# A nanobody against a Pseudomonas ABC transporter permease

The target was an ABC transporter permease from Pseudomonas, or possibly one domain of it. The site combined a helical surface with a proline-rich loop near the end of the chain, and the binder was a nanobody of 115 residues. Structures and changes in binding alike came from prediction, not from measurement.

Target sequence: MIKHFYLETPLHLLMKLKWGINRFNECVEINEPGQQFFPAVYYAFDCGVTAWSMVDWVWKYHNSEIVKRFGPKRNDFAEWVRQSSDHLRICYQLATSAKHRGVDNFADHGLRTGVEWLPEEPFSAGSTAGSPMVRHRYYFSMDDSGTKRQVGEVLEGAYLFWCQELRIPPIVE

Starting nanobody: EVQLVESGGGLVQAGESLRLSCAASGSISGILYAGWYRQPPGKQREGVAAIFRDGSTTYAESVKGRFAISKANAKNTVYLQMNSLRPEDTAVYYCKVNVRFRDYWGQGTQVTVSS

Predicted structure:
């Protein structure tokens, strides 16, 4: 029996992460200007922090296995994660910025973020008449030291990294 | 576009084996992982097994030790070897591939395991 306040294991946190990514993706598919922009921002940061926090949960709940692979220092495991996944490295940078002063130091890490409100696809956007009902979406992008990335892809990549490390098939909602 | 063609389903007795195949074609550069999912009668679709680009594999607890996922990159085909089948493995089995963070699904193949 699982109680609905039962967030205790790396699997539970991973399920929360996937849930949040799906909510982010839903928010960025808004057809109306201005709606759901801030919820999308909230989900993006929460997911980034959650994805990085998996390091501590995996360290705690799978400690003997991790120590066997990486030694007794949590920071060696954390460094391996950052070096093994650009997506987790970016989530680390988001989490660090959230702890220390919001986003004012992103540029110091070579990471810049941006949001664009663009037509989705010519034939899938619906109208070309310029109506308020024109189909657009928010594109949350970033420049990672010259590499352009979509935030949704960073979050999904981080999620998939943990699926592999925990040996769990990616979850379907 | 990505097209997935599943095969290998059928009716078998408990304890027997089946091998499912999923052939992928189309714009398939950039596959991040492929996997098998199943939907038992009256239940939600659930993950069974996945194989990632680097060859690593993952399994649901209920199938570990009995099922094996593999791939043939030259054929763009993913396989699910299902051994020691049980009635509770009865489900429609779906192939999924993730290509550059987009999911594509096969149409499903029925596997029925009788007592």
């Amino acid at each position: 029996m699982i109680k609905h306040f039962y967030l205790e294991t790396p699997l539970h946190l991973l399920m929360k992460l996937k849930w949040g990514i799906n909510r982010f993706n839903e928010c960025v598919e808004i057809n109306e200007p201005g709606q759901q922009f801030f919820p999308a921002v909230y989900y993006a940061f929460d997911c980034g922090v959650t994805a990085w926090s998996m390091v501590d949960w995996v360290w705690k709940y799978h400690n003997s296995e991790i120590v066997k692979r990486f030694g007794p220092k949590r920071n060696d495991f954390a460094e391996w994660v950052r070096q093994s996944s650009d997506h987790l490295r970016i989530c680390y940078q988001l989490a660090t910025s959230a702890k220390h002063r919001g986003v004012d130091n992103f540029a110091d890490h070579g990471l810049r973020t941006g949001v664009e409100w663009l037509p989705e696809e010519p034939f899938s956007a619906g109208s070309t008449a310029g109506s308020p009902m024109v189909r657009h979406r928010y594109y949350f992008s970033m420049d990672d030291s010259g590499t352009k990335r979509q935030v949704g892809e960073v979050l999904e990549g981080a999620y998939l990294f943990w699926c592999q490390e925990l040996r769990i098939p990616p979850i379907v909602e | 576009e990505v097209q997935l063609v599943e095969s290998g389903g059928g009716l078998v007795q408990a304890g027997e084996s089946l091998r499912l195949s999923c052939a992928a074609s189309g714009s398939i550069s950039g596959i991040l992982y492929a996997g098998w999912y199943r939907q038992p009668p009256g239940k939600q679709r659930e993950g069974v097994a996945a194989i990632f680009r680097d060859g690593s594999t993952t399994y649901a607890e209920s199938v570990k030790g009995r099922f094996a996922i593999s791939k043939a990159n030259a054929k763009n085909t993913v396989y699910l070897q299902m051994n020691s089948l049980r009635p509770e493995d009865t489900a429609v089995y779906y192939c999924k591939v993730n290509v550059r963070f987009r999911d594509y699904w096969g149409q499903g193949t029925q596997v029925t395991v009788s007592s």

Numbering ran sequentially along each chain, without an antibody scheme. In the starting model, the binder's L32 and Y33 in CDR1 rested on the target's L160. In CDR2, A50, F52 and T58 lined the target's loop from R167 to P170, while D54 and S56 hydrogen-bonded to the target's Q164. The binder's F101 in CDR3 lay on the helices, and its framework residues Y37 and W105 met the target's V172.

Each mutant was compared with the parent, the best design up to that point.

## CDR1 and CDR2 around the target's prolines

The first mutant combined Y33H with S56E and was predicted to bind far more weakly. In the parent, Y33 lay against the target's L160 and P170, and S56 hydrogen-bonded to its Q164. The mutant gave no reliable pose. A more polar ring on a nonpolar patch, or a longer, charged neighbor for Q164, could have been responsible.

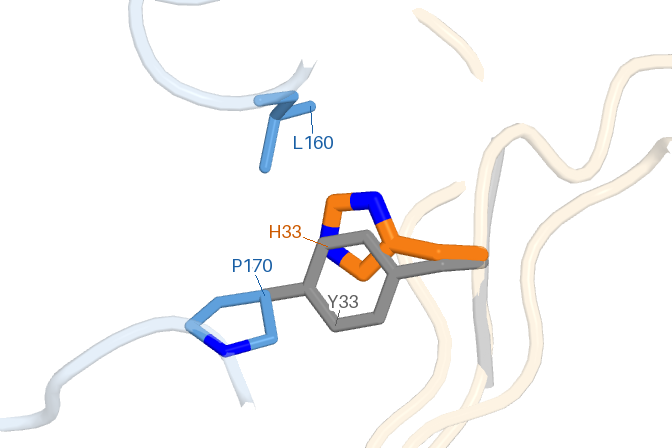
Y33H laid onto the parent's pose near the target's L160 and P170, with the old side chain gray, the new one orange and target residues blue. These views use one predicted model apiece and draw its polar contacts as dashes; the text follows the consensus of the predictions, so the two can differ.

With Y33F alone, the modelled interface deteriorated sharply. This replacement removed only a hydroxyl, yet the mutant could not be placed with confidence. The tyrosine's contacts with the target's L160 and P170 did not explain why, since phenylalanine would ordinarily suit both.

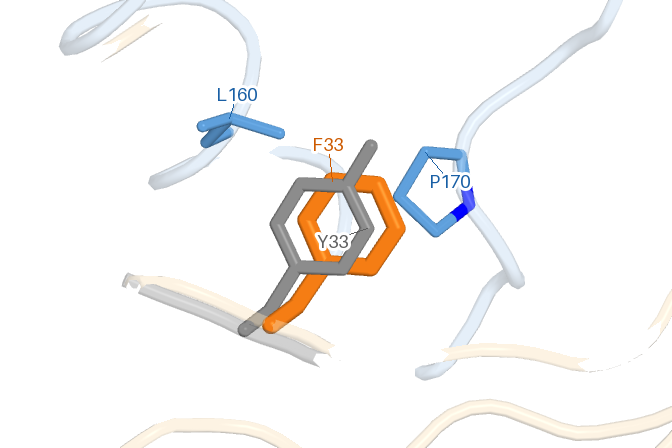
Y33F beside the target's L160 and P170.

Pairing Y33F with F52Y also brought a large predicted loss. The parent's F52 sat against the target's Q164 and P170, but no dependable pose emerged to show what tyrosine did there. Y33F had already been damaging alone, so this said little about position 52.

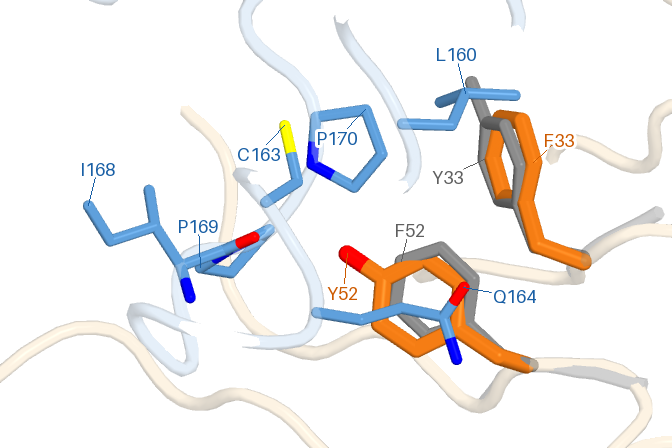
F52Y and Y33F laid onto the parent's pose, with the target's L160, C163, Q164 and I168 to P170.

The T58L mutant was predicted to bind much worse. Threonine had nestled against the target's R167, I168 and P169, and with leucine the docking became uncertain. Leucine reaches farther and branches one carbon later, so it may have fitted poorly beside the loop.

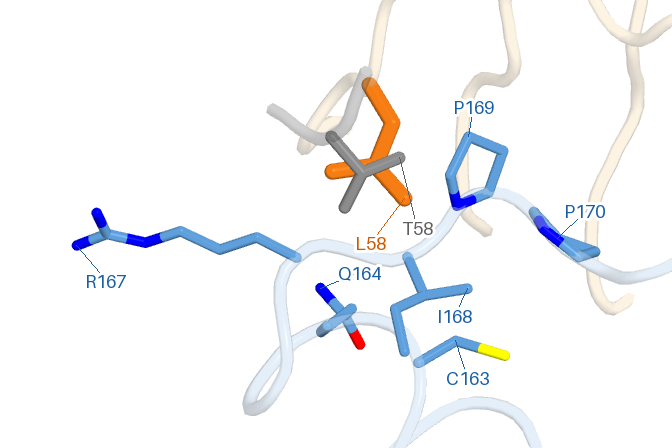
T58L with the target's C163, Q164 and R167 to P170.

A50Y produced a steep predicted loss. The alanine's methyl group had touched the target's P169, and the mutant had no convincing pose. Probably a space that suited a methyl could not hold an aromatic ring.

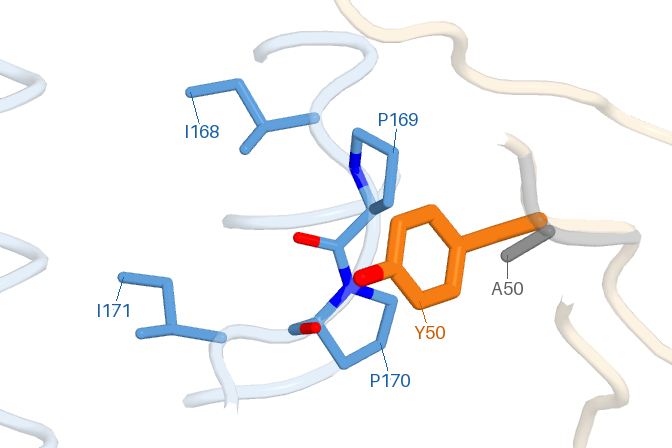
A50Y laid onto the parent's pose beside the target's I168 to I171.

## Across the interface, from CDR1 to CDR3

When Y33M was combined with T58I, the modelled interface deteriorated greatly. Methionine kept the contact with the target's P170 but lost L160, while isoleucine still met the target's R167 to P169. The binder's A50 left P169, and its R45 reached the target's V172. The binder's D103 gained a salt bridge to the target's K18 but also approached the like-charged E156. Thinner nonpolar packing may have outweighed the new contacts, though neither replacement could be singled out.

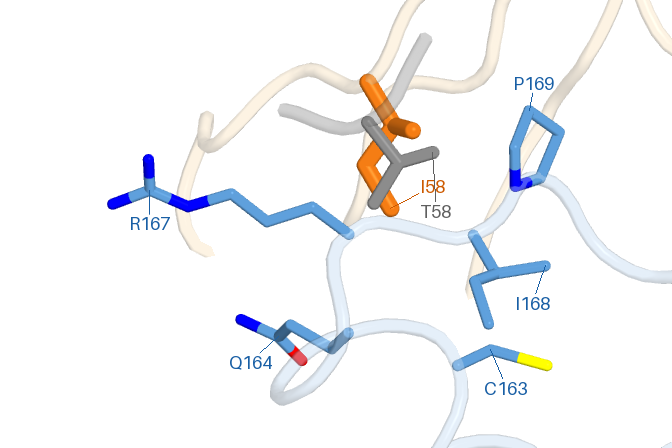
T58I with the target's C163, Q164 and R167 to P169.

The mutant carrying S56Y and F101G was predicted to bind more weakly. Tyrosine traded the serine's hydrogen bond to the target's Q164 for packing on R167. Glycine, lacking a side chain, only grazed the surface that F101 had covered at the target's H87, E153 and E156.

The pose shifted as well. The binder's D54, T58 and W105 lost their contacts with the target's Q164, R167 and V172, respectively, and its D103 neared the target's E156. Either replacement might have started that movement.

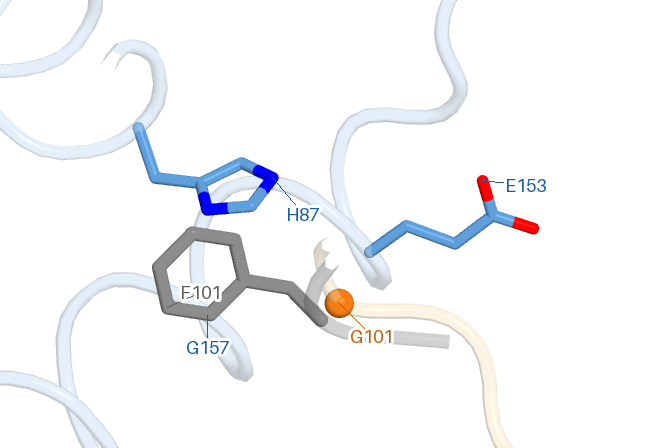
F101G, with the parent laid onto the new pose, near the target's H87, E153 and G157.

Y33V together with F52L gave a large predicted loss. Both parental rings had lain on the target's P170, and without them no trustworthy pose was found. Aromatic faces pack well on proline, and smaller aliphatic side chains perhaps left it poorly covered.

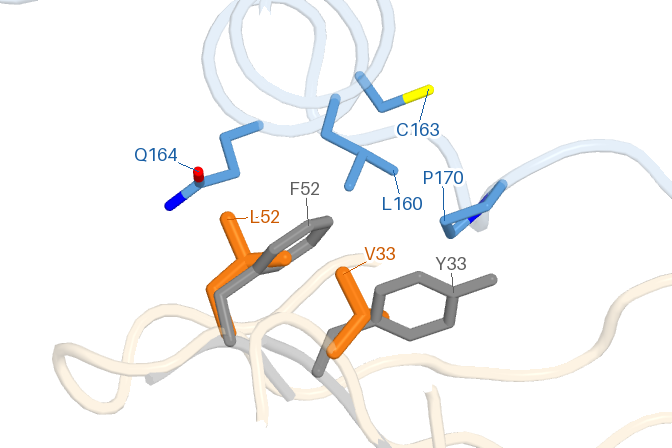
F52L and Y33V laid onto the parent's pose, with the target's L160, C163, Q164 and P170.

## CDR2 along the loop from R167 to P170

With T58V, the modelled interface improved. Valine touched the same target residues as threonine, R167, I168 and P169. It has nearly the same shape, with a methyl in place of the hydroxyl, so it probably matched the loop's nonpolar atoms better without needing the room that leucine would. This mutant became the parent.

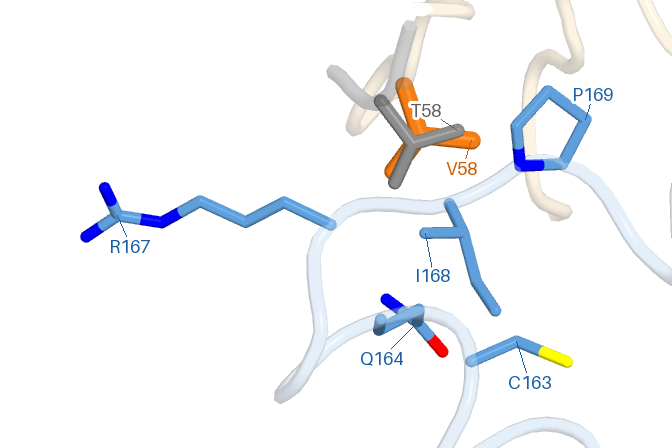
T58V with the target's C163, Q164 and R167 to P169.

F52Y with V58I was predicted to bind far worse. In the new parent, F52 touched the target's L160, Q164 and P170, and V58 fitted against the loop. The mutant's position on the target was unresolved. Both replacements added bulk near the same stretch, so crowding was a possible cause.

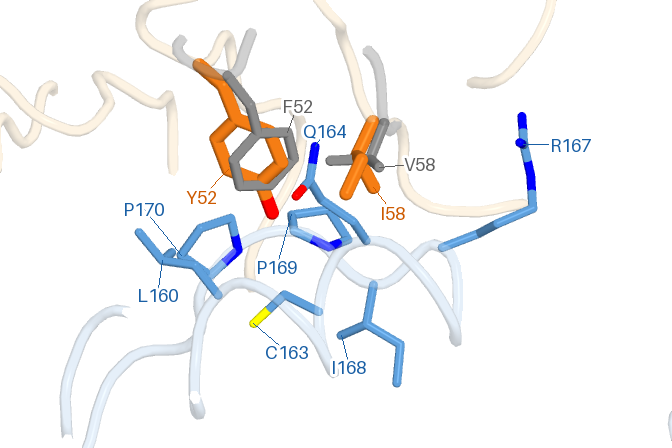
V58I and F52Y with the target's L160, C163, Q164 and R167 to P170.

The combination of L32N and F52Y was predicted to bind more tightly. Asparagine stayed against the target's L160, as leucine had. Tyrosine gave up L160, kept Q164 and P170, reached C163 and hydrogen-bonded to the backbone of the target's I168. The binder's F101 also picked up contacts with the target's H87 and G157.

The backbone bond was a plausible source of the gain, since it gave a polar partner to an otherwise nonpolar ring. But neither replacement was tested alone, and F52Y had appeared in earlier predicted losses with other partners. Both were carried forward, alongside V58, in the new parent.

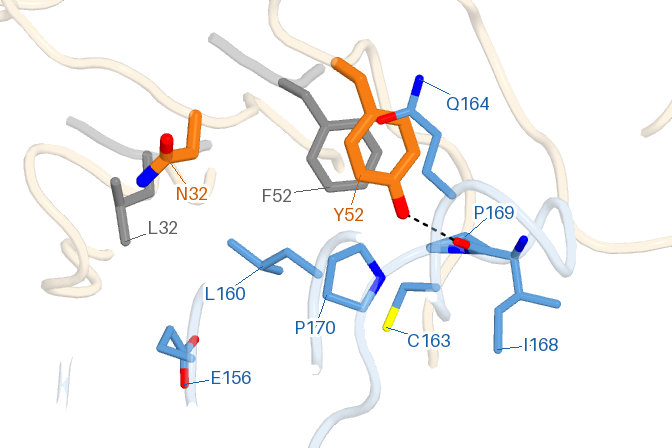
F52Y and L32N with the target's E156, L160, C163, Q164 and I168 to P170.

## The helical face and its border with the loop

A50F with N98R led to a severe predicted loss. The binder's A50 had rested on the target's P169, whereas its N98 only brushed the target's E156 and L160. No credible pose showed whether arginine could pair with that glutamate. The result echoed A50Y and again suggested too little room for a ring, although N98R may have contributed.

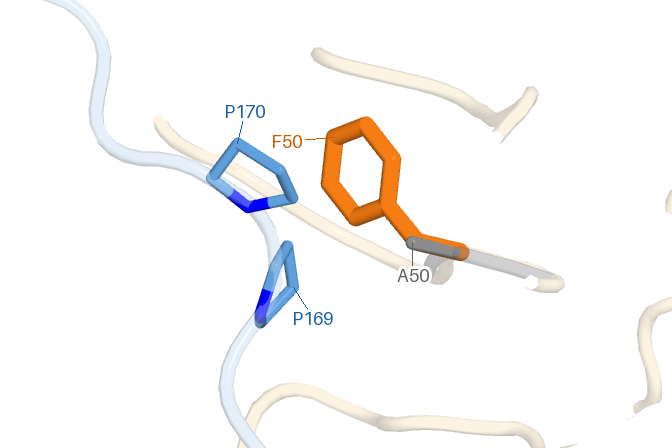
A50F laid onto the parent's pose beside the target's P169 and P170.

For Y52I with F101R, the modelled interface deteriorated drastically. Isoleucine could not supply the tyrosine's hydrogen bond to the target's I168 backbone, and arginine replaced the ring lying on the target's H87, E153, E156 and G157. The mutant could not be docked reliably, so any attraction to the glutamates apparently failed to offset the paired changes.

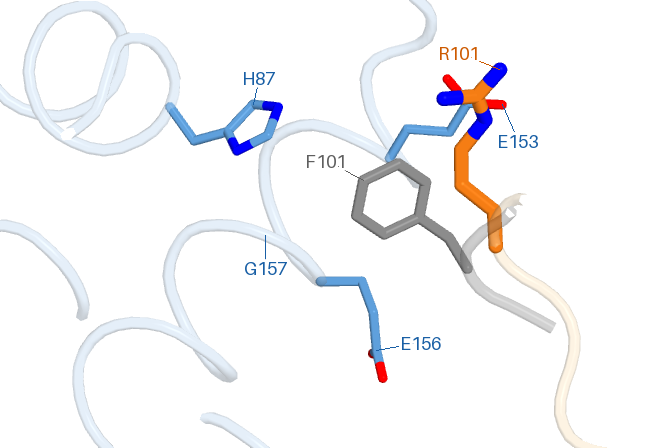
F101R laid onto the parent's pose near the target's H87, E153, E156 and G157.

Y33F, made on the current parent, left predicted binding essentially unchanged, and tyrosine was retained. Phenylalanine lay on the target's L160 and P170 just as tyrosine did. The hydroxyl was therefore dispensable here, despite the large predicted loss in the starting design. Perhaps the intervening replacements had steadied the pose enough to tolerate its removal.

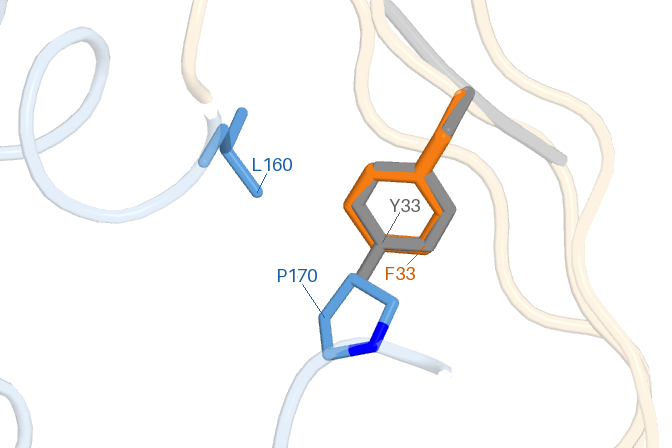
Y33F against the target's L160 and P170.

The D54T mutant was predicted to bind worse. Threonine still hydrogen-bonded to the target's Q164, but the binder's S56 no longer did. The aspartate may have helped hold this CDR2 turn so that both side chains reached the glutamine.

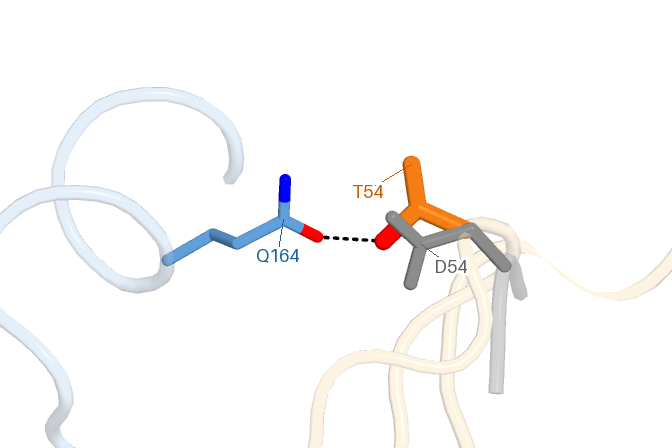
D54T beside the target's Q164.

## What this target wants

The best design overall carried L32N, F52Y and T58V. It was predicted to bind far better than the starting nanobody, with moderate confidence in the modelled interface.

Final nanobody: EVQLVESGGGLVQAGESLRLSCAASGSISGINYAGWYRQPPGKQREGVAAIYRDGSTVYAESVKGRFAISKANAKNTVYLQMNSLRPEDTAVYYCKVNVRFRDYWGQGTQVTVSS

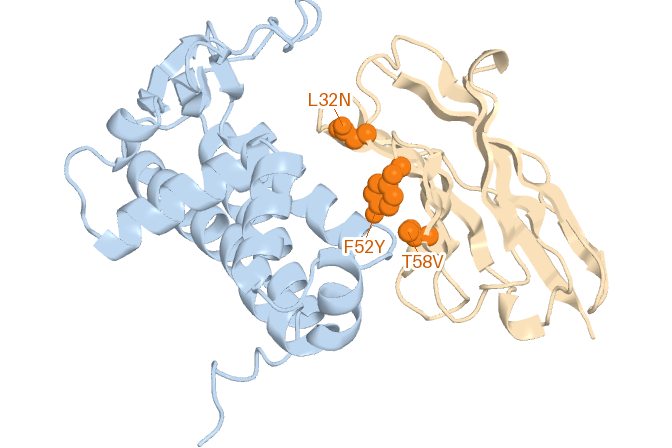
The whole final complex, with the target pale blue, the binder pale orange and the side chains that differ from the start as orange spheres.

The predictions favored a close fit along the target's loop: small alanine at binder position 50 against P169, and compact, nonpolar valine at 58 against R167 to P169. Around the target's P170 they favored aromatic rings, with tyrosine at 33, or phenylalanine in the final background. Tyrosine at 52 added a backbone hydrogen bond, and its predicted benefit appeared only alongside N32 and V58.

On the helices, the favored design kept the binder's D54 and S56 as short polar partners for the target's Q164, and F101 as a broad ring over the target's H87, E153, E156 and G157. The binder's Y37, bonded to the target's P170 backbone, and W105 both covered V172 but were never varied. Neither was its D103, which remained near the like-charged E156 of the target.

The predictions argued against rings at binder position 50, side chains larger than valine at 58, threonine at 54, and giving up the aromatic rings at 33, 52 or 101. Much of that evidence came from paired replacements, and the same replacement could fare differently beside different neighbors.